Student: What surface does this antibody Fv cover on UPF0102 protein A2390_00830, from Candidatus Liptonbacteria?

Target: MAFHLKIGKLGEELACGYLKESGYKLVERNWGKKFGEIDIIAINTSKILVFVEVKTIKVYAKSFGDNSANLLISPEDNLTKAKLIKLKKICEFYANLHPELVKDAGWRIDLVAVVVNEKKVKVRHYKNIGI

Starting design: VH: EVQLVQSGAEVKKPGASVKVSCKASGYTFRLFIVYWVRQAPGQGLEWIGEITFYRGKENFNEKFKSRATLTVDTSTSTAYLELSSLRSEDTAVYYCARSFIDTYWGQGTLVTVSS VL: DIQMTQSPSSLSASVGDRVTITCKASQNIYKNLAWFQQKPGKAPKGLIYSGTTLQSGVPSRFSGSGSGTDFTLTISSLQPEDFATYYCQQGFDNPYTFGQGTKVEIK

Predicted complex (target, then binder):
């Protein structure tokens, strides 16, 4: 039964599929140190190193219609300032360990919000968050 | 609790087609990727292709692209591999697998191609 | 295509031994590598994904290490149920190729 699966694991798999279909090359998943964890590390089509935070939102009410989930998803709804600060620190730590991946293209942090119900998946990709 | 149950063994003549089914249970079928792999007798593993349930998008090993079709039926939670223009070297056990961080495999379907 | 080369092709070991199997990719695959165990007449079983992450329900005596082109599967203390063939598979680029396998046999 899908409900006994950790909802975050479901969202991460769906985010990986979305990124691959969008041309991203996956580098690592769930990379962490004691002070933080990065959900997905990838390289986009422009060779930018992209750290992806994944948020999974389960929507139960079909009465909202197809568009109602769009109105409830924003970076501010899914990622607190404190979480973003911690994420920036761990991403910078990783980038310093891997200068070959950063090169002249640099790095950025993206949010991928995955909205699921029994029948549909919607993915929202917010690029370069926290600027 | 994740289970992938495949259709039974098949014997085919060269030039025929085969359609192998893979029924999933224990998770929401529509949200995952299903992979197909084969293993000829006494040999290693060969990736055939995959299909995403999110968009129904196929991604094939070029070796099989002209002869293989991957489909899904979300109402029955079943994925299908169809392989046409069968040859004797297509004799193998065909596996479906599902990747959701953890990988789960079906029991395999032996397809024998003989004249 | 990315070639995956396993070493050794076979080995003999005793219960309790530390076993190490290597897998080398022909190009950088970062951490996009999985390890599988297959017993005769059975479907493969997932052990490790993303190079180092143990799959749920897999005993802790199994571990994976490496990134880039060189990867290692280690069994810290071989058990009777571990005699099998082990495969690596890269998941970086199509076609997602397997290594040729490493057969672990009882000495």
């Amino acid at each position: 039964m899908a409900f006994h699966l950790k909802i975050g694991k479901l969202g991460e798999e769906l985010a990986c599929g979305y990124l691959k279909e969008s041309g991203y090359k996956l580098v690592e998943r769930n990379w962490g140190k004691k002070f933080g964890e990065i959900d997905i590390i990838a390289i986009n089509t422009s060779k930018i190193l992209v750290f992806v935070e994944v948020k999974t939102i389960k929507v139960y009410a079909k009465s909202f219609g197809d568009n109602s989930a769009n109105l409830l998803i924003s970076p501010e709804d899914n990622l607190t300032k404190a979480k973003l600060i911690k994420l920036k620190k761990i991403c910078e730590f990783y980038a310093n360990l891997h200068p070959e991946l950063v090169k002249d293209a640099g790095w950025r942090i993206d949010l991928v919000a995955v909205v699921v119900n029994e029948k549909k998946v919607k993915v929202r990709h917010y690029k370069n968050i926290g600027i | 609790e994740v289970q992938l149950v495949q259709s039974g063994a098949e014997v085919k003549k060269p030039g025929a087609s085969v359609k192998v089914s893979c029924k999933a249970s224990g998770y929401t079928f529509r949200l995952f990727i299903v992979y197909w792999v084969r293993q000829a007798p006494g040999q290693g593993l060969e990736w055939i292709g995959e299909i995403t349930f999110y968009r129904g998008k196929e991604n094939f090993n070029e070796k099989f692209k002209s002869r293989a079709t991957l489909t899904v039926d979300t109402s029955t939670s079943t994925a299908y591999l169809e392989l046409s223009s069968l040859r004797s070297e297509d004799t193998a056990v065909y596996y479906c697998a599902r990747s959701f961080i953890d990988t789960y495999w079906g029991q395999g379907t032996l397809v024998t191609v003989s004249s | 295509d990315i070639q995956m080369t396993q070493s050794p092709s076979s080995l003999s070991a005793s219960v309790g031994d530390r076993v190490t199997i290597t897998c080398k990719a022909s190009q950088n695959i970062y951490k996009n590598l999985a390890w599988f165990q297959q017993k005769p007449g059975k479907a493969p079983k997932g052990l490790i994904y993303s190079g180092t992450t143990l799959q749920s329900g897999v005993p802790s005596r199994f571990s994976g290490s490496g990134s880039g082109t060189d990867f290692t599967l280690t069994i810290s203390s071989l058990q009777p149920e571990d005699f099998a063939t082990y495969y690596c598979q890269q998941g970086f680029d199509n076609p997602y190729t397997f290594g040729q396998g490493t057969k672990v046999e009882i000495k």

Tutor: A helical face, including L10, E13 and E21, and flanking strands around V27 and V121. Numbering is sequential along each chain, and residues without a chain label are the target's. All structures and binding effects here are computed, not measured.

Student: Any binding penalty from heavy-chain T28N/T52S with light-chain Y30L/K31N?

Tutor: Yes, a large predicted penalty, with no reliable docking. Heavy-chain T52's hydrogen bond to E21 and light-chain Y30's packing against V27, I43 and L101 are at stake, but no mutation can be singled out.

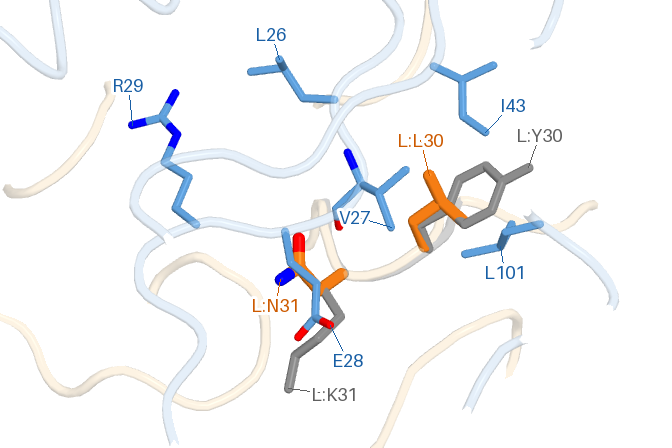
Light-chain Y30L/K31N overlaid near V27 and E28, with old side chains gray, new ones orange and target residues blue. Each close-up shows one of several predicted models, with close polar atoms joined by dashes; only those that persist from model to model count as bonds in the text.

Student: What happens to affinity with heavy-chain R30V?

Tutor: Predicted affinity rises, making this the running best. Arginine only grazes E118 and K119, and valine makes no lasting contact. Removing a positive charge near K119 may help.

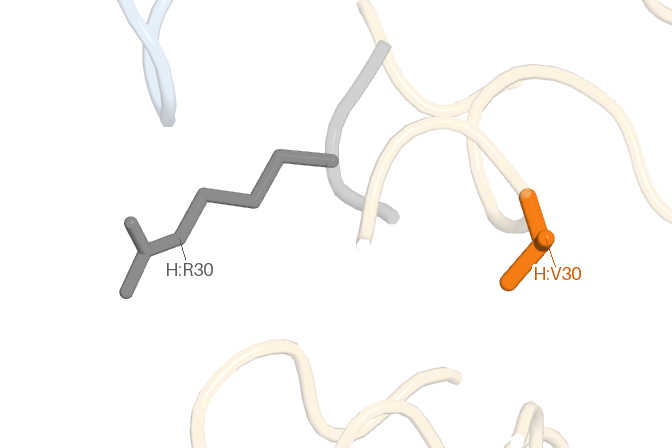
Heavy-chain R30V, with no target residue close enough to draw.

Student: Is binding preserved with light-chain Y30K?

Tutor: No, predicted binding drops sharply, and no dependable pose emerges. A charged lysine probably suits the greasy V27/I43/L101 patch much less than tyrosine's ring does.

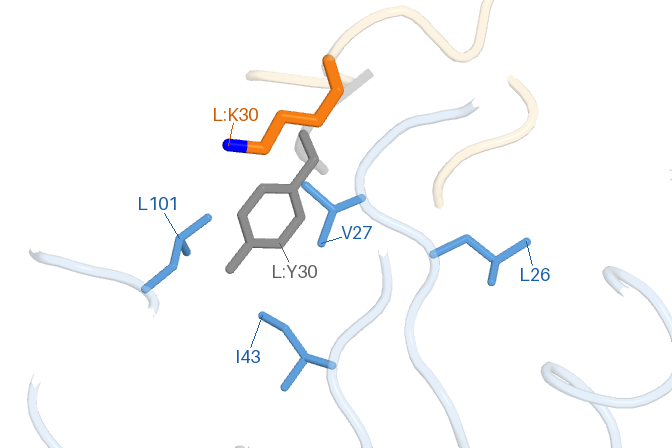
Light-chain Y30K beside V27, I43 and L101.

Student: Is heavy-chain Y27P/T28I a downgrade?

Tutor: No, a predicted upgrade, and we keep both. Neither old residue holds a contact here; now proline rests against F3, isoleucine brushes E118, and heavy-chain F32 reaches V121. The extra nonpolar contact plausibly helps.

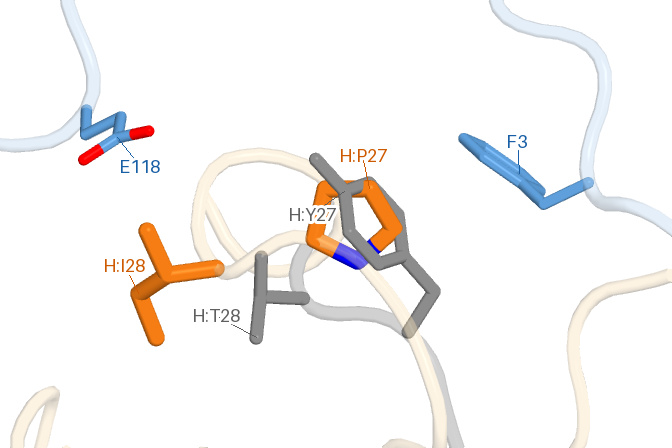
Heavy-chain Y27P/T28I near F3 and E118.

Student: Does heavy-chain V30K/T52H/Y54K with light-chain K31R cost us anything?

Tutor: Yes, much of the predicted binding, and the placement becomes uncertain. Heavy-chain Y54 normally covers V121 and V123, while light-chain K31 pairs with E28. Lysine against those valines is one suspect among several.

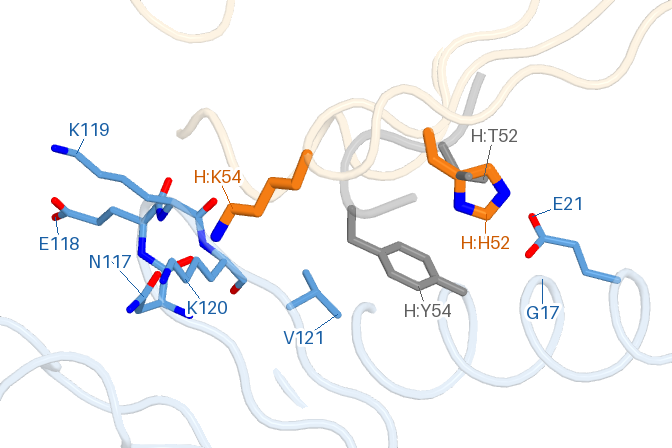
Heavy-chain T52H/Y54K overlaid near E21 and V121.

Student: Would heavy-chain F100W/I101A/Y104Q with light-chain Y30F make the binder better?

Tutor: Probably, yes: it models better and becomes the running best. The pose shifts, and heavy-chain positions 100 and 101 trade packing against L10 and K9 for backbone hydrogen bonds to E13, which the alanine also nestles against. Heavy-chain position 104 stays out of contact, and light-chain F30 retains V27 and L101. The new bonds may explain the gain, though no mutation is isolated.

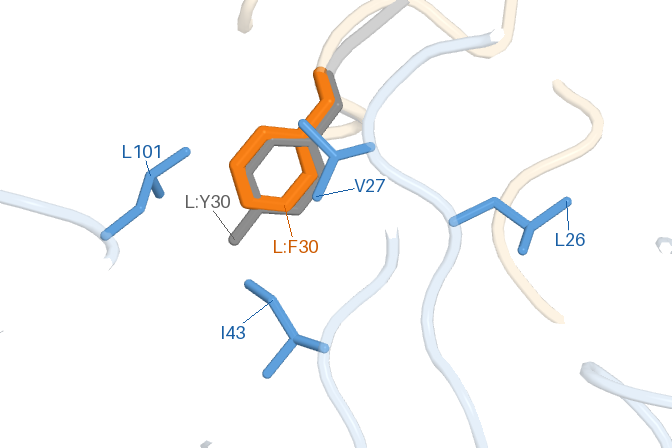
Light-chain Y30F beside V27 and L101.

Student: Any penalty from heavy-chain R98K/A101Y/D102Y with light-chain N32H?

Tutor: Yes, a severe one in the model, which finds no convincing pose. Larger rings may crowd heavy-chain A101's place against E13 or disrupt light-chain N32's hydrogen bond to the L26 backbone.

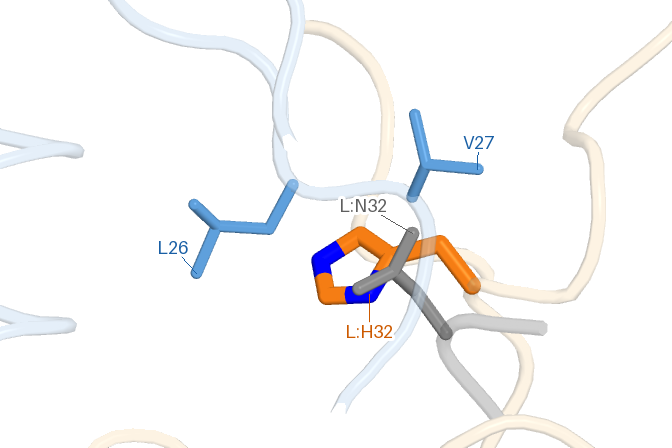
Light-chain N32H beside L26 and V27.

Student: How does affinity respond to heavy-chain L31Y with light-chain F92D?

Tutor: Predicted affinity falls steeply. Tyrosine keeps leucine's L10, V116 and V121 contacts and adds hydrogen bonds to the N117 and E118 backbone; aspartate replaces packing against K25 with a salt bridge. But the pose moves, separating heavy-chain W100 from E13 and light-chain F30 from L101. The local gains apparently don't compensate.

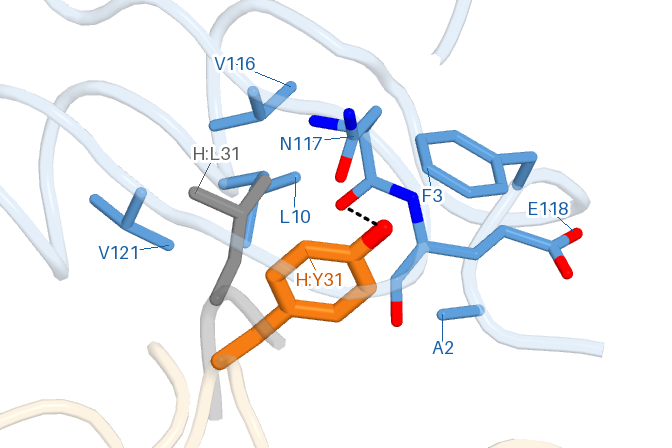
Heavy-chain L31Y among L10, V116, N117, E118 and V121.

Student: Does binding survive heavy-chain I33L with light-chain S50Y?

Tutor: It is predicted to be greatly reduced. Leucine loses isoleucine's faint helix contacts, while tyrosine, where serine only skims R29, bonds to the backbone from V27 to R29. The binder repositions, perhaps to fit that ring, losing the heavy-chain W100 bond to E13 and the light-chain K31 bond to V27.

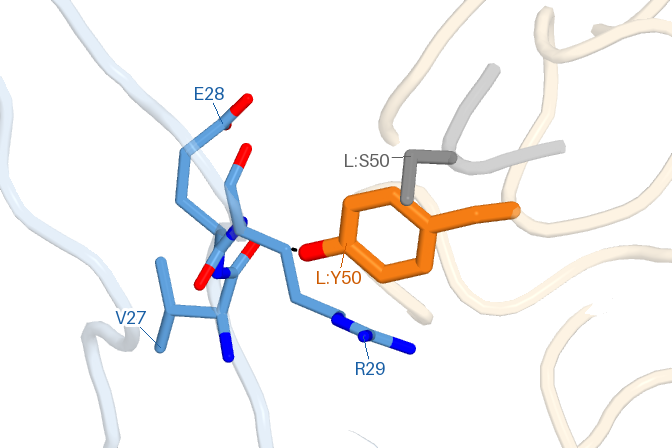
Light-chain S50Y beside V27, E28 and R29.

Student: Should heavy-chain V30R count as a downgrade?

Tutor: Yes, a major predicted downgrade. In the running best, valine now sits against K119 and V121. Arginine merely grazes K119, and heavy-chain W100's bond to E13 disappears. A compact, uncharged residue seems to suit this spot.

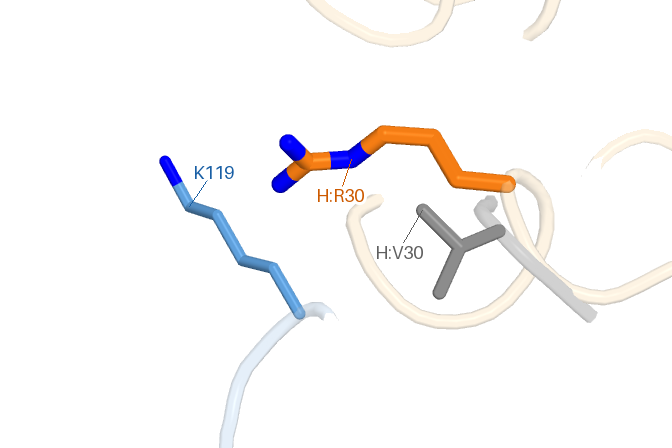
Heavy-chain V30R near K119.

Student: Is there a cost to heavy-chain S99N with light-chain F30M?

Tutor: Yes, some predicted binding is lost. Asparagine, like serine, hardly reaches E13. Methionine keeps V27 but loses L101, suggesting that a flexible chain covers this patch less well than a ring.

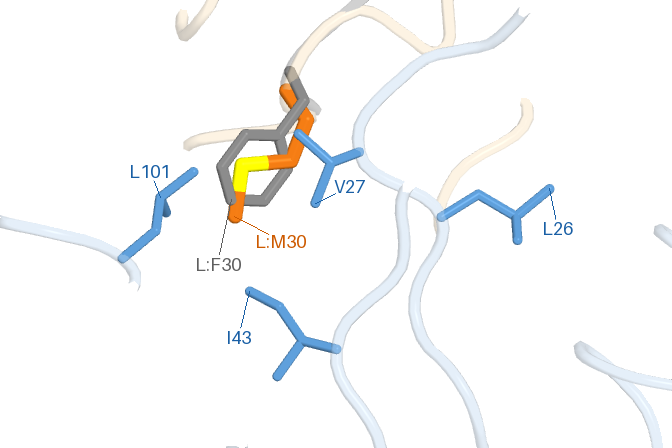
Light-chain F30M beside V27 and L101.

Student: Would heavy-chain V30W/L31W/T52R with light-chain F30I improve things?

Tutor: Probably not; the prediction is far worse, without a trustworthy pose. Two tryptophans may overfill the space that valine and leucine occupy around V121, though the other mutations could contribute.

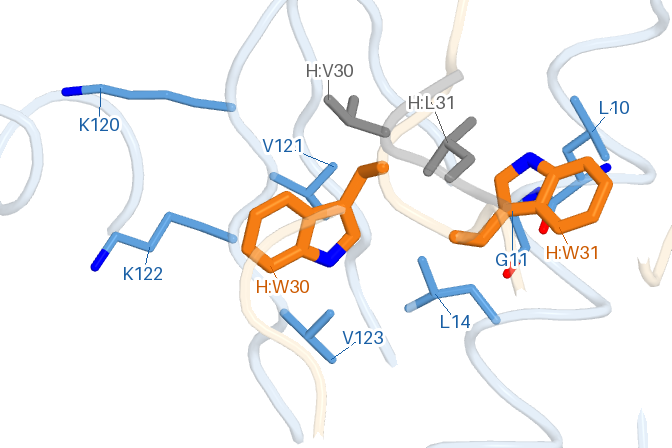
Heavy-chain V30W/L31W overlaid near L10 and V121.

Student: Any penalty from heavy-chain I33T?

Tutor: Yes, a clear predicted penalty. Isoleucine lightly touches E13, L14 and G17; threonine holds none of them. The pose shifts and heavy-chain W100 loses its E13 bond, so isoleucine may help seat the binder.

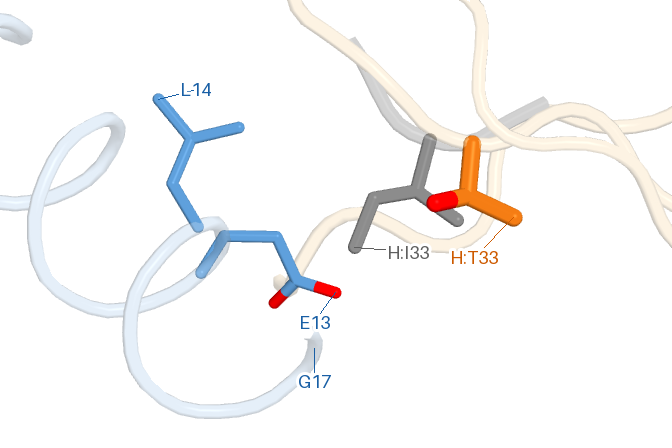
Heavy-chain I33T near E13, L14 and G17.

Student: What happens to affinity with heavy-chain I28V?

Tutor: Predicted affinity holds steady, and we keep isoleucine. It lies against K58 and V116, whereas valine finds F3 and I7. Either branched, nonpolar side chain seems adequate.

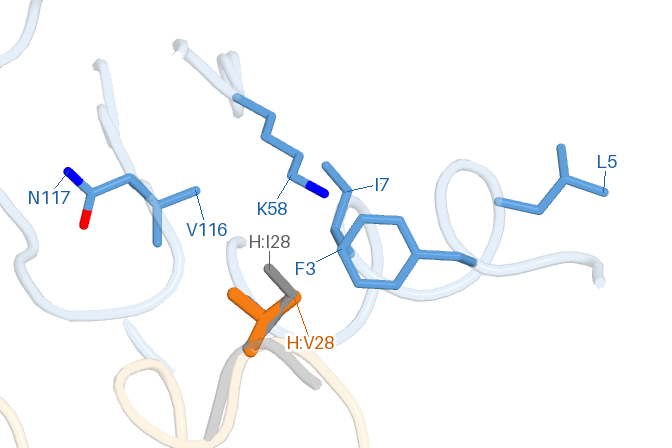
Heavy-chain I28V among F3, I7, K58 and V116.

Student: Is binding preserved with heavy-chain A101K?

Tutor: No, it is much weaker in the model. Lysine still touches E13 but brings its charge close to R29, probably causing repulsion. The pose shifts, and both heavy-chain backbone bonds to E13 vanish.

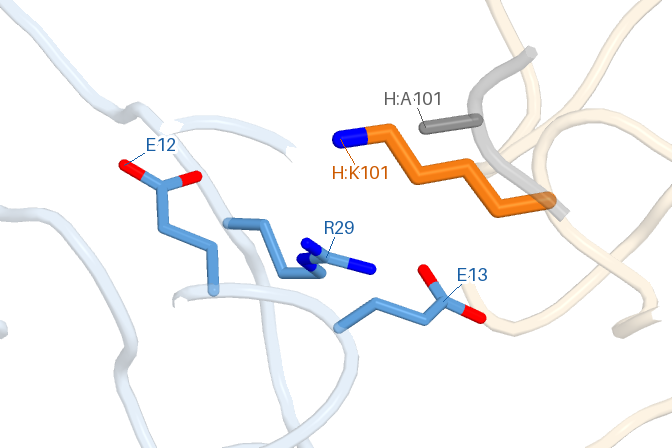
Heavy-chain A101K near E13 and R29.

Student: Is heavy-chain A101H with light-chain N32L a step down?

Tutor: Yes, a big predicted step down. Histidine bonds to E13 and touches R29, but the two backbone bonds to E13 go. Leucine contacts L26 and V27 yet cannot make asparagine's side-chain hydrogen bond. Light-chain K31's salt bridge to E28 and light-chain G91's bond to K20 also break.

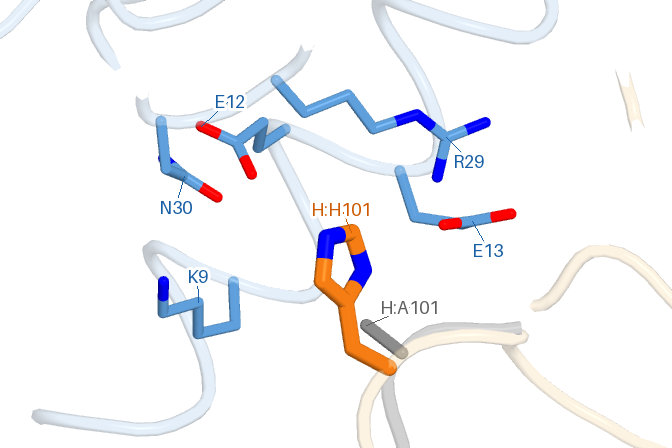
Heavy-chain A101H near E13 and R29.

Student: Does heavy-chain I28N/Y35F with light-chain F30G/D93S cost us binding?

Tutor: Yes, the predicted loss is large. Asparagine gives up K58 and V116, phenylalanine loses a faint E13 contact, glycine leaves L101, and serine reduces the K25 salt bridge to a hydrogen bond. In the shifted pose, a new salt bridge from heavy-chain E50 to K20 apparently cannot offset these losses.

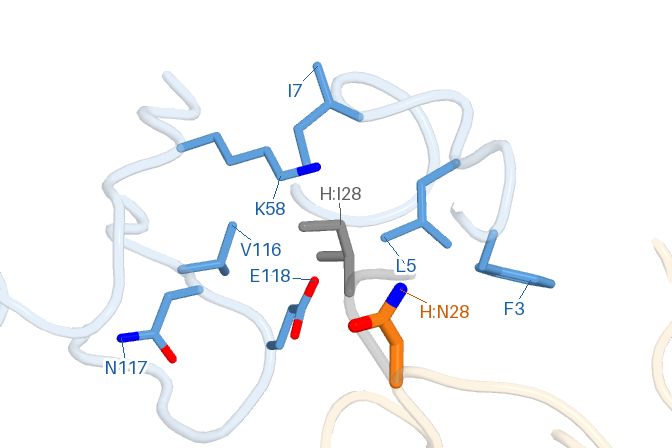
Heavy-chain I28N near F3, K58 and V116.

Student: Which design comes out best overall?

Tutor: The mutant carrying heavy-chain Y27P/T28I/R30V/F100W/I101A/Y104Q and light-chain Y30F. It has a confidently modelled interface and is predicted to bind far better than the start.

Final design: VH: EVQLVQSGAEVKKPGASVKVSCKASGPIFVLFIVYWVRQAPGQGLEWIGEITFYRGKENFNEKFKSRATLTVDTSTSTAYLELSSLRSEDTAVYYCARSWADTQWGQGTLVTVSS VL: DIQMTQSPSSLSASVGDRVTITCKASQNIFKNLAWFQQKPGKAPKGLIYSGTTLQSGVPSRFSGSGSGTDFTLTISSLQPEDFATYYCQQGFDNPYTFGQGTKVEIK

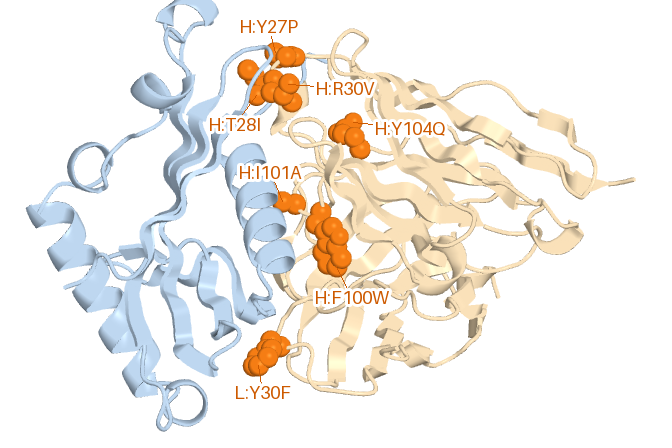
The final complex, target pale blue and binder pale orange, with changed side chains as orange spheres.

Student: So what does this target want?

Tutor: The predictions favor compact nonpolar residues at heavy-chain 28, 30 and 31 around V116 and V121, isoleucine at heavy-chain 33, and aromatic heavy-chain F32 and Y54 over L10 and L14. They favor heavy-chain W100 and a small A101, with their backbones bonded to E13, and an aromatic ring at light-chain 30 over V27 and L101.

The best model also holds salt bridges from heavy-chain R55 to E21, light-chain K31 to E28 and light-chain D93 to K25, plus light-chain N32's bond to the L26 backbone.

The predictions disfavor positive charge at heavy-chain 30 or 101 and light-chain 30. Bulky replacements that add contacts while displacing the binder from E13 also fare poorly, though that evidence comes mostly from combined mutations.